# Nanobody variants against the Sec71 SEC7 domain

The target was the SEC7 domain of Sec71, an ADP-ribosylation factor guanine nucleotide-exchange factor from Schizosaccharomyces pombe.

Target sequence: QFENLKHRKKQLQEAIQKFNYKPKEGIKILLSSHFIASKTPTDIAKFLISTEGLDKAVLGEYLGEGNDENIAIMHSFVDHMSFNDIPFVNALRSFLQKFRLPGEAQKIDRFMLKFAEKYIDDNLGVFKNADTAYILAYSIIMLNTDLHSPQVKNRMTCQDFIKNNRGVDDGANLSDSFLTEVYEEIQKN

Starting nanobody, numbered sequentially along the chain: QLQLVESGGGLVQAGGSMRLSCAASRNSDFLFVGWHRQAPGKQRELVAKIITRFSQYADSVKGRFTISRDNTKNTVYLQMNSLKVEDTAVYYCAALEDIYVDLYWGQGTQVTVSS

Here is the predicted structure of the unmutated complex.
Amino acid sequence: QFENLKHRKKQLQEAIQKFNYKPKEGIKILLSSHFIASKTPTDIAKFLISTEGLDKAVLGEYLGEGNDENIAIMHSFVDHMSFNDIPFVNALRSFLQKFRLPGEAQKIDRFMLKFAEKYIDDNLGVFKNADTAYILAYSIIMLNTDLHSPQVKNRMTCQDFIKNNRGVDDGANLSDSFLTEVYEEIQKN
Amino acid sequence: QLQLVESGGGLVQAGGSMRLSCAASRNSDFLFVGWHRQAPGKQRELVAKIITRFSQYADSVKGRFTISRDNTKNTVYLQMNSLKVEDTAVYYCAALEDIYVDLYWGQGTQVTVSS
Repeated sequence: QFENLKHRKKQLQEAIQKFNYKPKEGIKILLSSHFIASKTPTDIAKFLISTEGLDKAVLGEYLGEGNDENIAIMHSFVDHMSFNDIPFVNALRSFLQKFRLPGEAQKIDRFMLKFAEKYIDDNLGVFKNADTAYILAYSIIMLNTDLHSPQVKNRMTCQDFIKNNRGVDDGANLSDSFLTEVYEEIQKN
Repeated sequence: QLQLVESGGGLVQAGGSMRLSCAASRNSDFLFVGWHRQAPGKQRELVAKIITRFSQYADSVKGRFTISRDNTKNTVYLQMNSLKVEDTAVYYCAALEDIYVDLYWGQGTQVTVSS
């Protein structure tokens, strides 16, 4: 019993190493060894989100592939996250910590759109629609770059951030207090 | 390294129009492209931006300025109509390729609106 567990742990570690080198081959091994229950996107995504030791850049490239199967896996991966009652900045950070986004804008956009849709689904009524969450996510990324880049001399103020986000909620304004909380959270971290 | 080059600035009478161009040194699908301006003695301010498929404008230019993008030419435009003396500034193009890198900035083009 104990020796079988040690063997399974070694099998898993070796399969993870194969995934980190050649993810399609790693998935085949994980399926044949029954660490992934089936080849459905749901079962693959469950494994990917719950498994430590996966290389974040490889995972991001795998989830970012543009074919229908990998898109379905990425959607299921994000669907297995929970953003219920989590502040927007914290949800965005949690999402971006699971993998390294690929360096191609079209792939990044696919991830960000899915994040925005998931956040709205988990937090009904916080914004008018998913487009608001999408635009705000990019606005936060820009704020983070402005506040933390050593190359920036005249940093965006809280009032600048509020002004830059006027009308973002399908023509309406998000509250000054909410945008102030976002600004202060990004500023401290 | 990506380079952004602005052109199209110059002197224009109030009420006139002008089109600024920002050419990128390589073909890239930017996450963000935008125009900022800095008037003498003022802080740099955002004028217009495109976040992939959405355009947003500063209140001071809404209805007068239009940002657009021509991906076949790797160029971002700022069409400026009904120009006011208050629009006088150096206009800077900015672009973001990736969330892990800093913004790229152009060197700027002067726009002077005379009364």

All structures and binding outcomes here were predicted by computer, and none was measured.

## Round 1: V101->H

V101->H in CDR3 was predicted to be harmful, so the starting design remained the running best. Valine had only grazed target T145, and with histidine the model could not place the nanobody reliably. So faint a contact did not explain the loss.

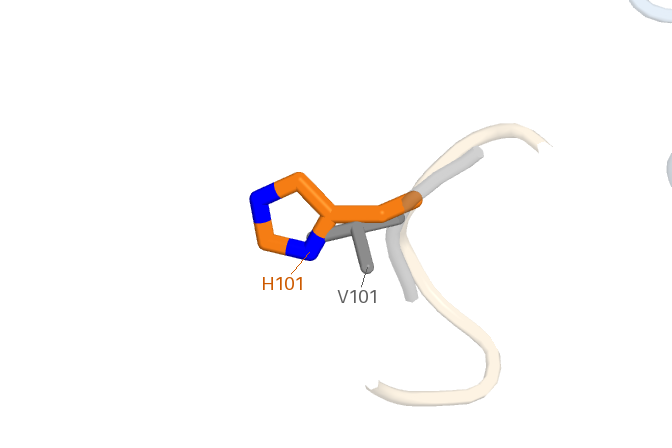
V101->H is shown with the old side chain gray and the new one orange; target residues, blue in close-ups, are too distant to appear here. Dashes in these pictures mark polar contacts in a single prediction; the description keeps to bonds found in a majority of the models.

## Round 2: L31->Y

The CDR1 replacement L31->Y scored below the running best and was dropped. Leucine had nestled against target A105, I108 and Y138, whereas the tyrosine variant had no dependable binding arrangement. This largely hydrophobic patch may have had little room for a bigger, hydroxyl-tipped ring.

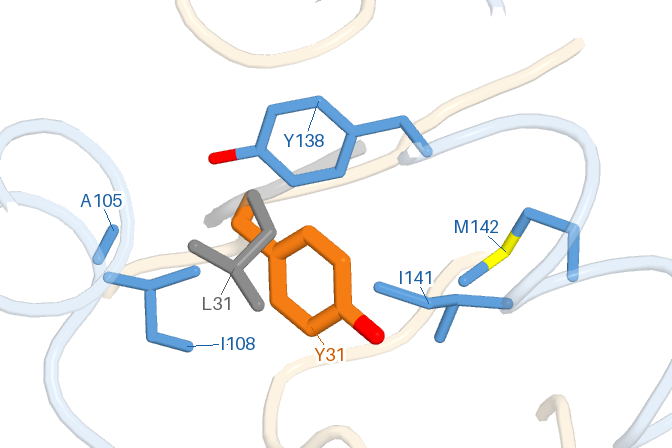
L31->Y is shown with target A105, I108, Y138, I141 and M142.

## Round 3: F32->Y/Y100->N

With F32->Y/Y100->N, the modelled interface improved, and the pair entered the running best. In CDR1, tyrosine lay against target M142 as phenylalanine had. In CDR3, binder Y100 had rested on target R100 and hydrogen-bonded to the backbone of target L101, while asparagine merely brushed L101. The contacts offered no reason for the gain, and neither replacement could be credited alone.

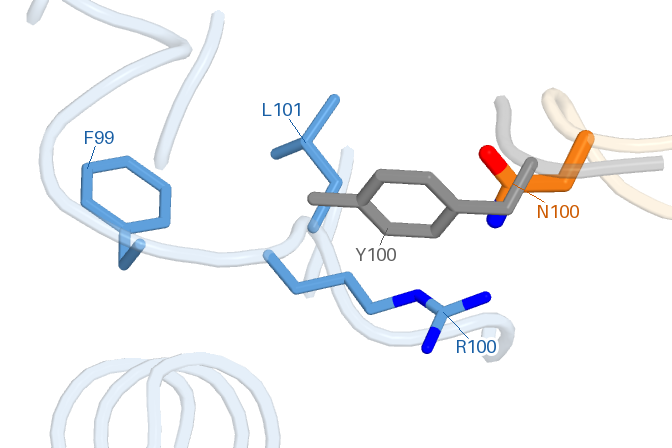
Y100->N is shown with target F99, R100 and L101.

## Round 4: F54->Y

The predicted effect of F54->Y was strongly negative, and phenylalanine stayed. This CDR2 ring had sat against target D131, Y134 and I135, all in a helix. Adding a hydroxyl left the complex uncertain, perhaps because the extra polar group was awkward to accommodate there.

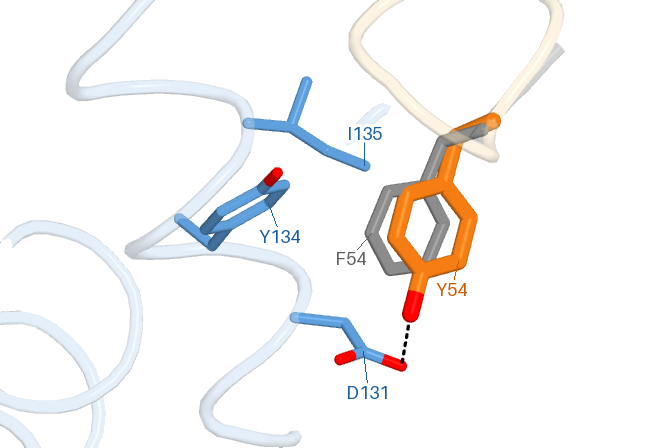
F54->Y is shown beside target D131, Y134 and I135.

## Round 5: K49->N

K49->N in CDR2 made the nanobody much less likely to bind, by the model, and was not kept. Lysine had donated a hydrogen bond to the backbone of target N164. No convincing complex emerged with asparagine, which was probably too short to span the same gap.

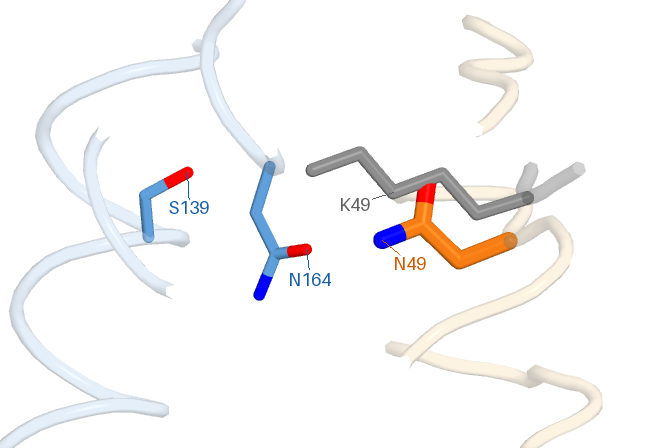
K49->N is shown with target S139 and N164.

## Round 6: K49->Q

K49->Q scored below the running best, so lysine was retained. Glutamine can also donate hydrogen bonds, but its variant could not be positioned well enough to tell whether the bond to target N164 survived. Both amides fell short, suggesting that lysine's reach, its charge or both mattered.

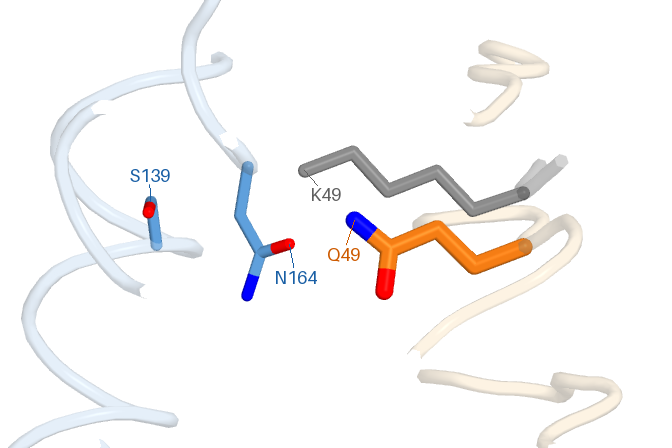
K49->Q is shown with target S139 and N164.

## Round 7: T52->R

T52->R in CDR2 was predicted to be helpful and was carried forward. Threonine had touched target Y134 and Y138 and hydrogen-bonded to Y134. Arginine gave up that bond but still lay against both rings, and it formed a salt bridge with target D109. Binder D29 also came to rest on target A105. Arginine plausibly suited the site because its long stem could cover aromatic surface while its charged tip reached the acid.

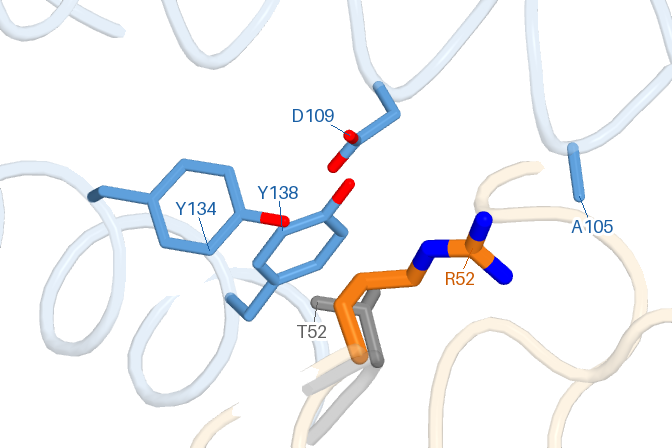
T52->R is shown among target A105, D109, Y134 and Y138.

## Round 8: Y32->M

The modelled interface deteriorated sharply with Y32->M, which was discarded. Tyrosine had leaned on target M142, and the methionine variant yielded no trustworthy placement. Aromatic rings often pair well with methionine, and a flexible chain may have been a poor substitute for that flat face.

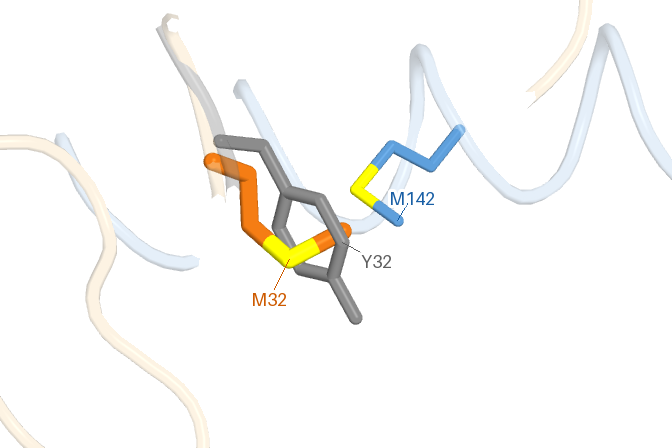
Y32->M is shown beside target M142.

## Round 9: F54->H/Q56->H

F54->H/Q56->H scored far below the running best, and neither replacement was kept. Binder F54 had covered target D131, Y134 and I135, while Q56 had skimmed target I135, N164 and the loop from R166 to V168. With both histidines, the binding geometry was unresolved. A smaller, more polar ring at 54 may have packed less well, but the two effects could not be separated.

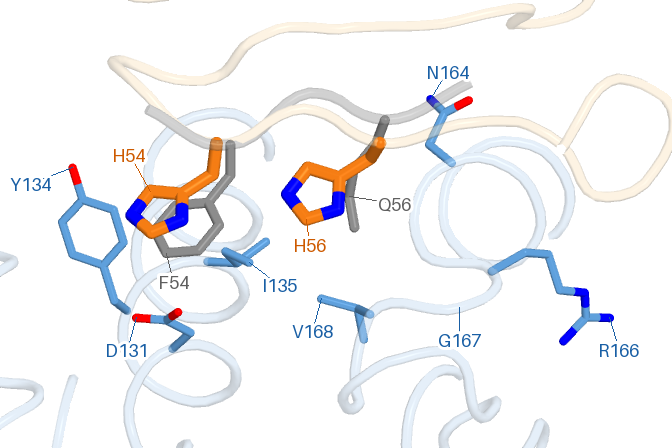
F54->H/Q56->H is shown with target D131, Y134, I135, N164, R166, G167 and V168.

## Round 10: D29->L/Y32->M

The CDR1 pair D29->L/Y32->M was predicted to be very harmful and was set aside. Binder D29 had met target A105, and Y32 had met target M142, but the new complex was too uncertain to interpret. Since Y32->M alone had caused a large drop, the result said little about leucine at 29.

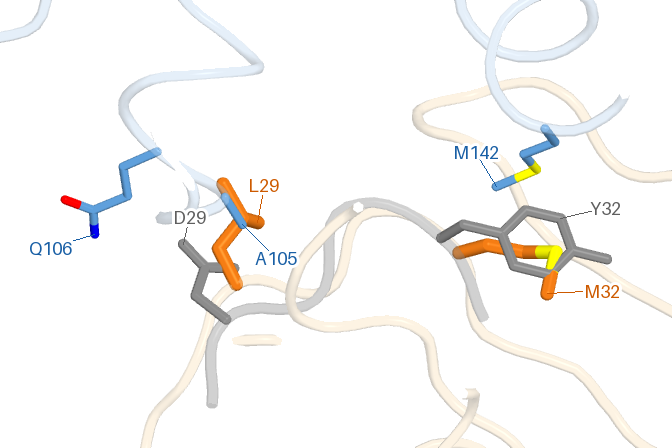
D29->L/Y32->M is shown with target A105, Q106 and M142.

## Round 11: F54->Y

F54->Y, now in the design carrying R52, had a negative predicted effect, leaving the running best unchanged. This time the complex could be read: tyrosine kept the packing against target D131, Y134 and I135 and hydrogen-bonded to D131. Binder R52 gained a hydrogen bond to target Y134, and binder D98 met target G103, while D29 left target A105. The new bonds may not have repaid the cost of stripping water from polar groups.

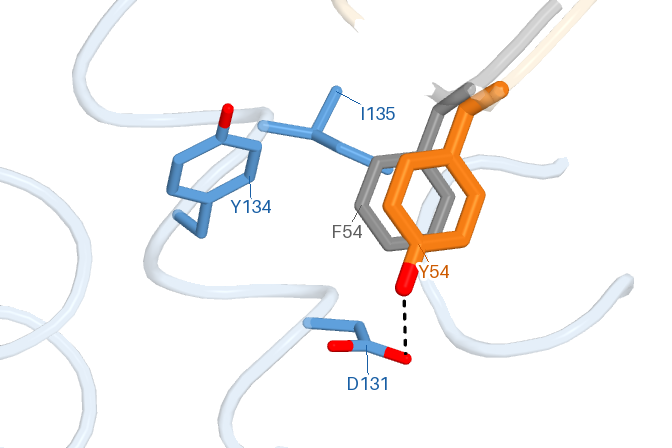
F54->Y is shown against target D131, Y134 and I135.

## Round 12: Q56->N

By the model, Q56->N left the nanobody far less likely to bind, and glutamine stayed. Asparagine exchanged glutamine's light contacts for a hydrogen bond to the backbone of target R166. Binder L31, Q43 and I51 picked up target D109, N154 and Y134, respectively. However, binder F54 lost target D131 and Y134, and D29 lost target A105. The shorter side chain may have made its bond by shifting the nanobody, at the expense of F54's packing.

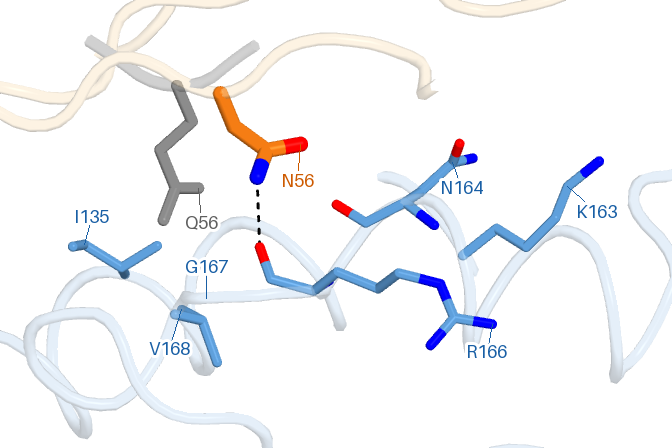
Q56->N is shown with target I135, K163, N164, R166, G167 and V168.

## Round 13: Q56->S

Q56->S scored far below the running best and was rejected. Serine made no lasting contact where glutamine had lightly touched the target. Binder D98 reached target G103, and the backbone of I99 hydrogen-bonded to target T145, but binder D29, L31 and R52 lost their packing on target A105, Y138 and Y134, respectively. Both shorter side chains had altered contacts elsewhere, so glutamine's length may have helped seat the nanobody.

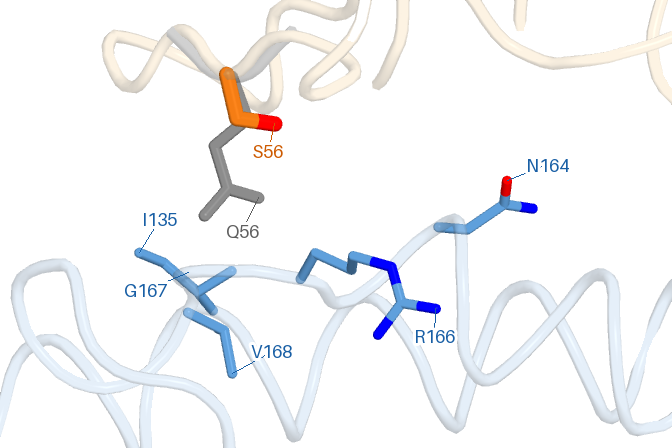
Q56->S is shown with target I135, N164, R166, G167 and V168.

## Round 14: N100->W/L103->M

Under N100->W/L103->M in CDR3, the modelled interface deteriorated, and the pair was dropped. Where asparagine had hardly engaged, tryptophan lay on target R100 and hydrogen-bonded to the backbone of target L101. Binder D98 also met target G103. Methionine at binder position 103, however, only grazed target M142, against which leucine had packed. That loosening might have outweighed any gain, but neither replacement was tested alone.

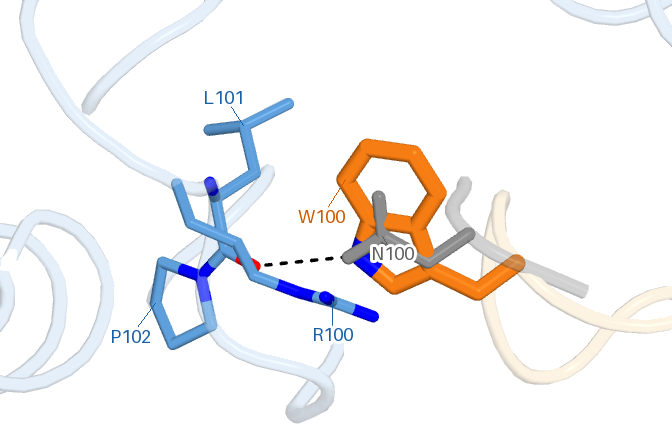
N100->W is shown with target R100, L101 and P102.

## Round 15: N100->Y

The predicted effect of N100->Y was strongly positive, making this variant the running best. Tyrosine, the starting residue here, replaced asparagine's glancing contact with packing on target R100 and L101 and a hydrogen bond to the L101 backbone. Binder framework residue E45 also gained a salt bridge with target K163. The ring probably gave this target loop a surface that asparagine could not supply. In hindsight, F32->Y was the likelier source of the gain in round 3, although the background had since changed.

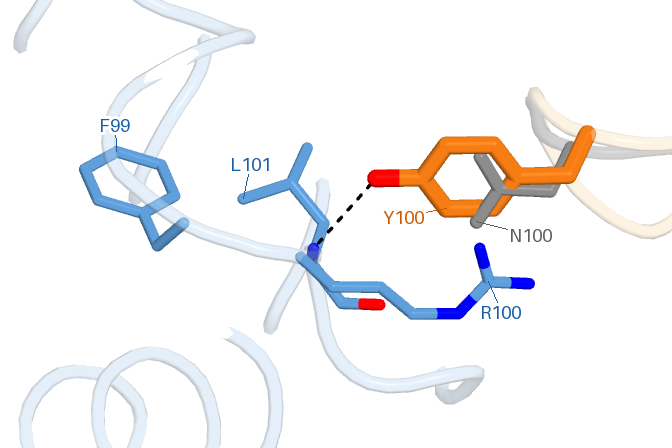
N100->Y is shown with target F99, R100 and L101.

## Round 16: Y32->W

Y32->W was predicted to be harmful, and tyrosine was retained. Tryptophan still rested on target M142, but binder R52 traded its salt bridge with target D109 for one with D131, and its packing on target Y138 for L113. Binder Q56 met target N165, and E45 lost its bridge to target K163. The bulkier ring may have nudged the nanobody into a less favorable position.

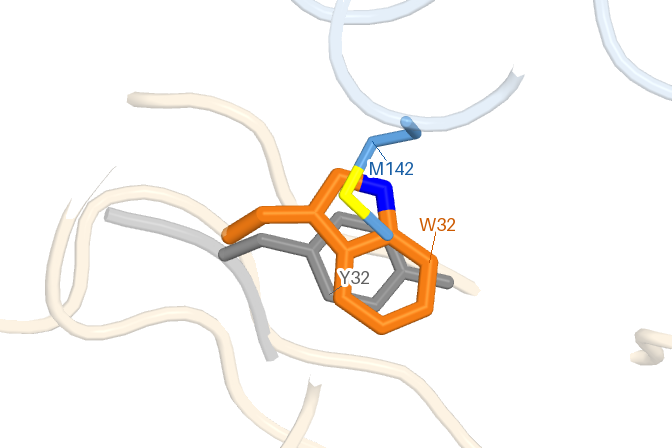
Y32->W is shown beside target M142.

## The best design and what the predictions favored

The best design overall came from round 15. It differed from the start by F32->Y/T52->R, scored far above it and had a confidently predicted interface.

Final sequence: QLQLVESGGGLVQAGGSMRLSCAASRNSDFLYVGWHRQAPGKQRELVAKIIRRFSQYADSVKGRFTISRDNTKNTVYLQMNSLKVEDTAVYYCAALEDIYVDLYWGQGTQVTVSS

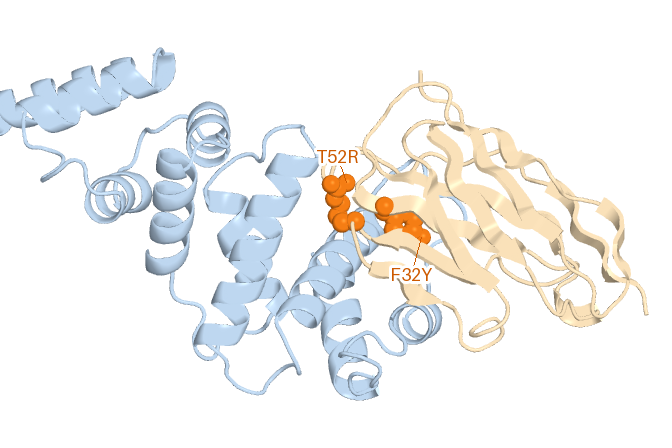
The final complex is shown with the target pale blue, the binder pale orange and the side chains from F32->Y/T52->R as orange spheres.

The predictions favored closely fitted hydrophobic contacts along the target's helices. Binder L31 and I51 met target Y138, F54 covered target Y134 and I135, and I99 lay against target L101 and I141. Binder Y32, L96 and L103 gathered around target M142, with position 32 apparently best served by a single aromatic ring.

Around that core, the model favored long, positive side chains in CDR2: R52 joined R53 at target D109, and K49 reached the backbone of target N164. It also preferred tyrosine at binder position 100 against the target's R100 and L101, and glutamine at 56 despite its light contacts.

The predictions argued against tyrosine at binder positions 31 and 54, methionine or tryptophan at 32, amides at 49, shorter side chains at 56 and histidine at 101. An added hydrogen bond was a poor guide to improvement when existing packing was lost elsewhere.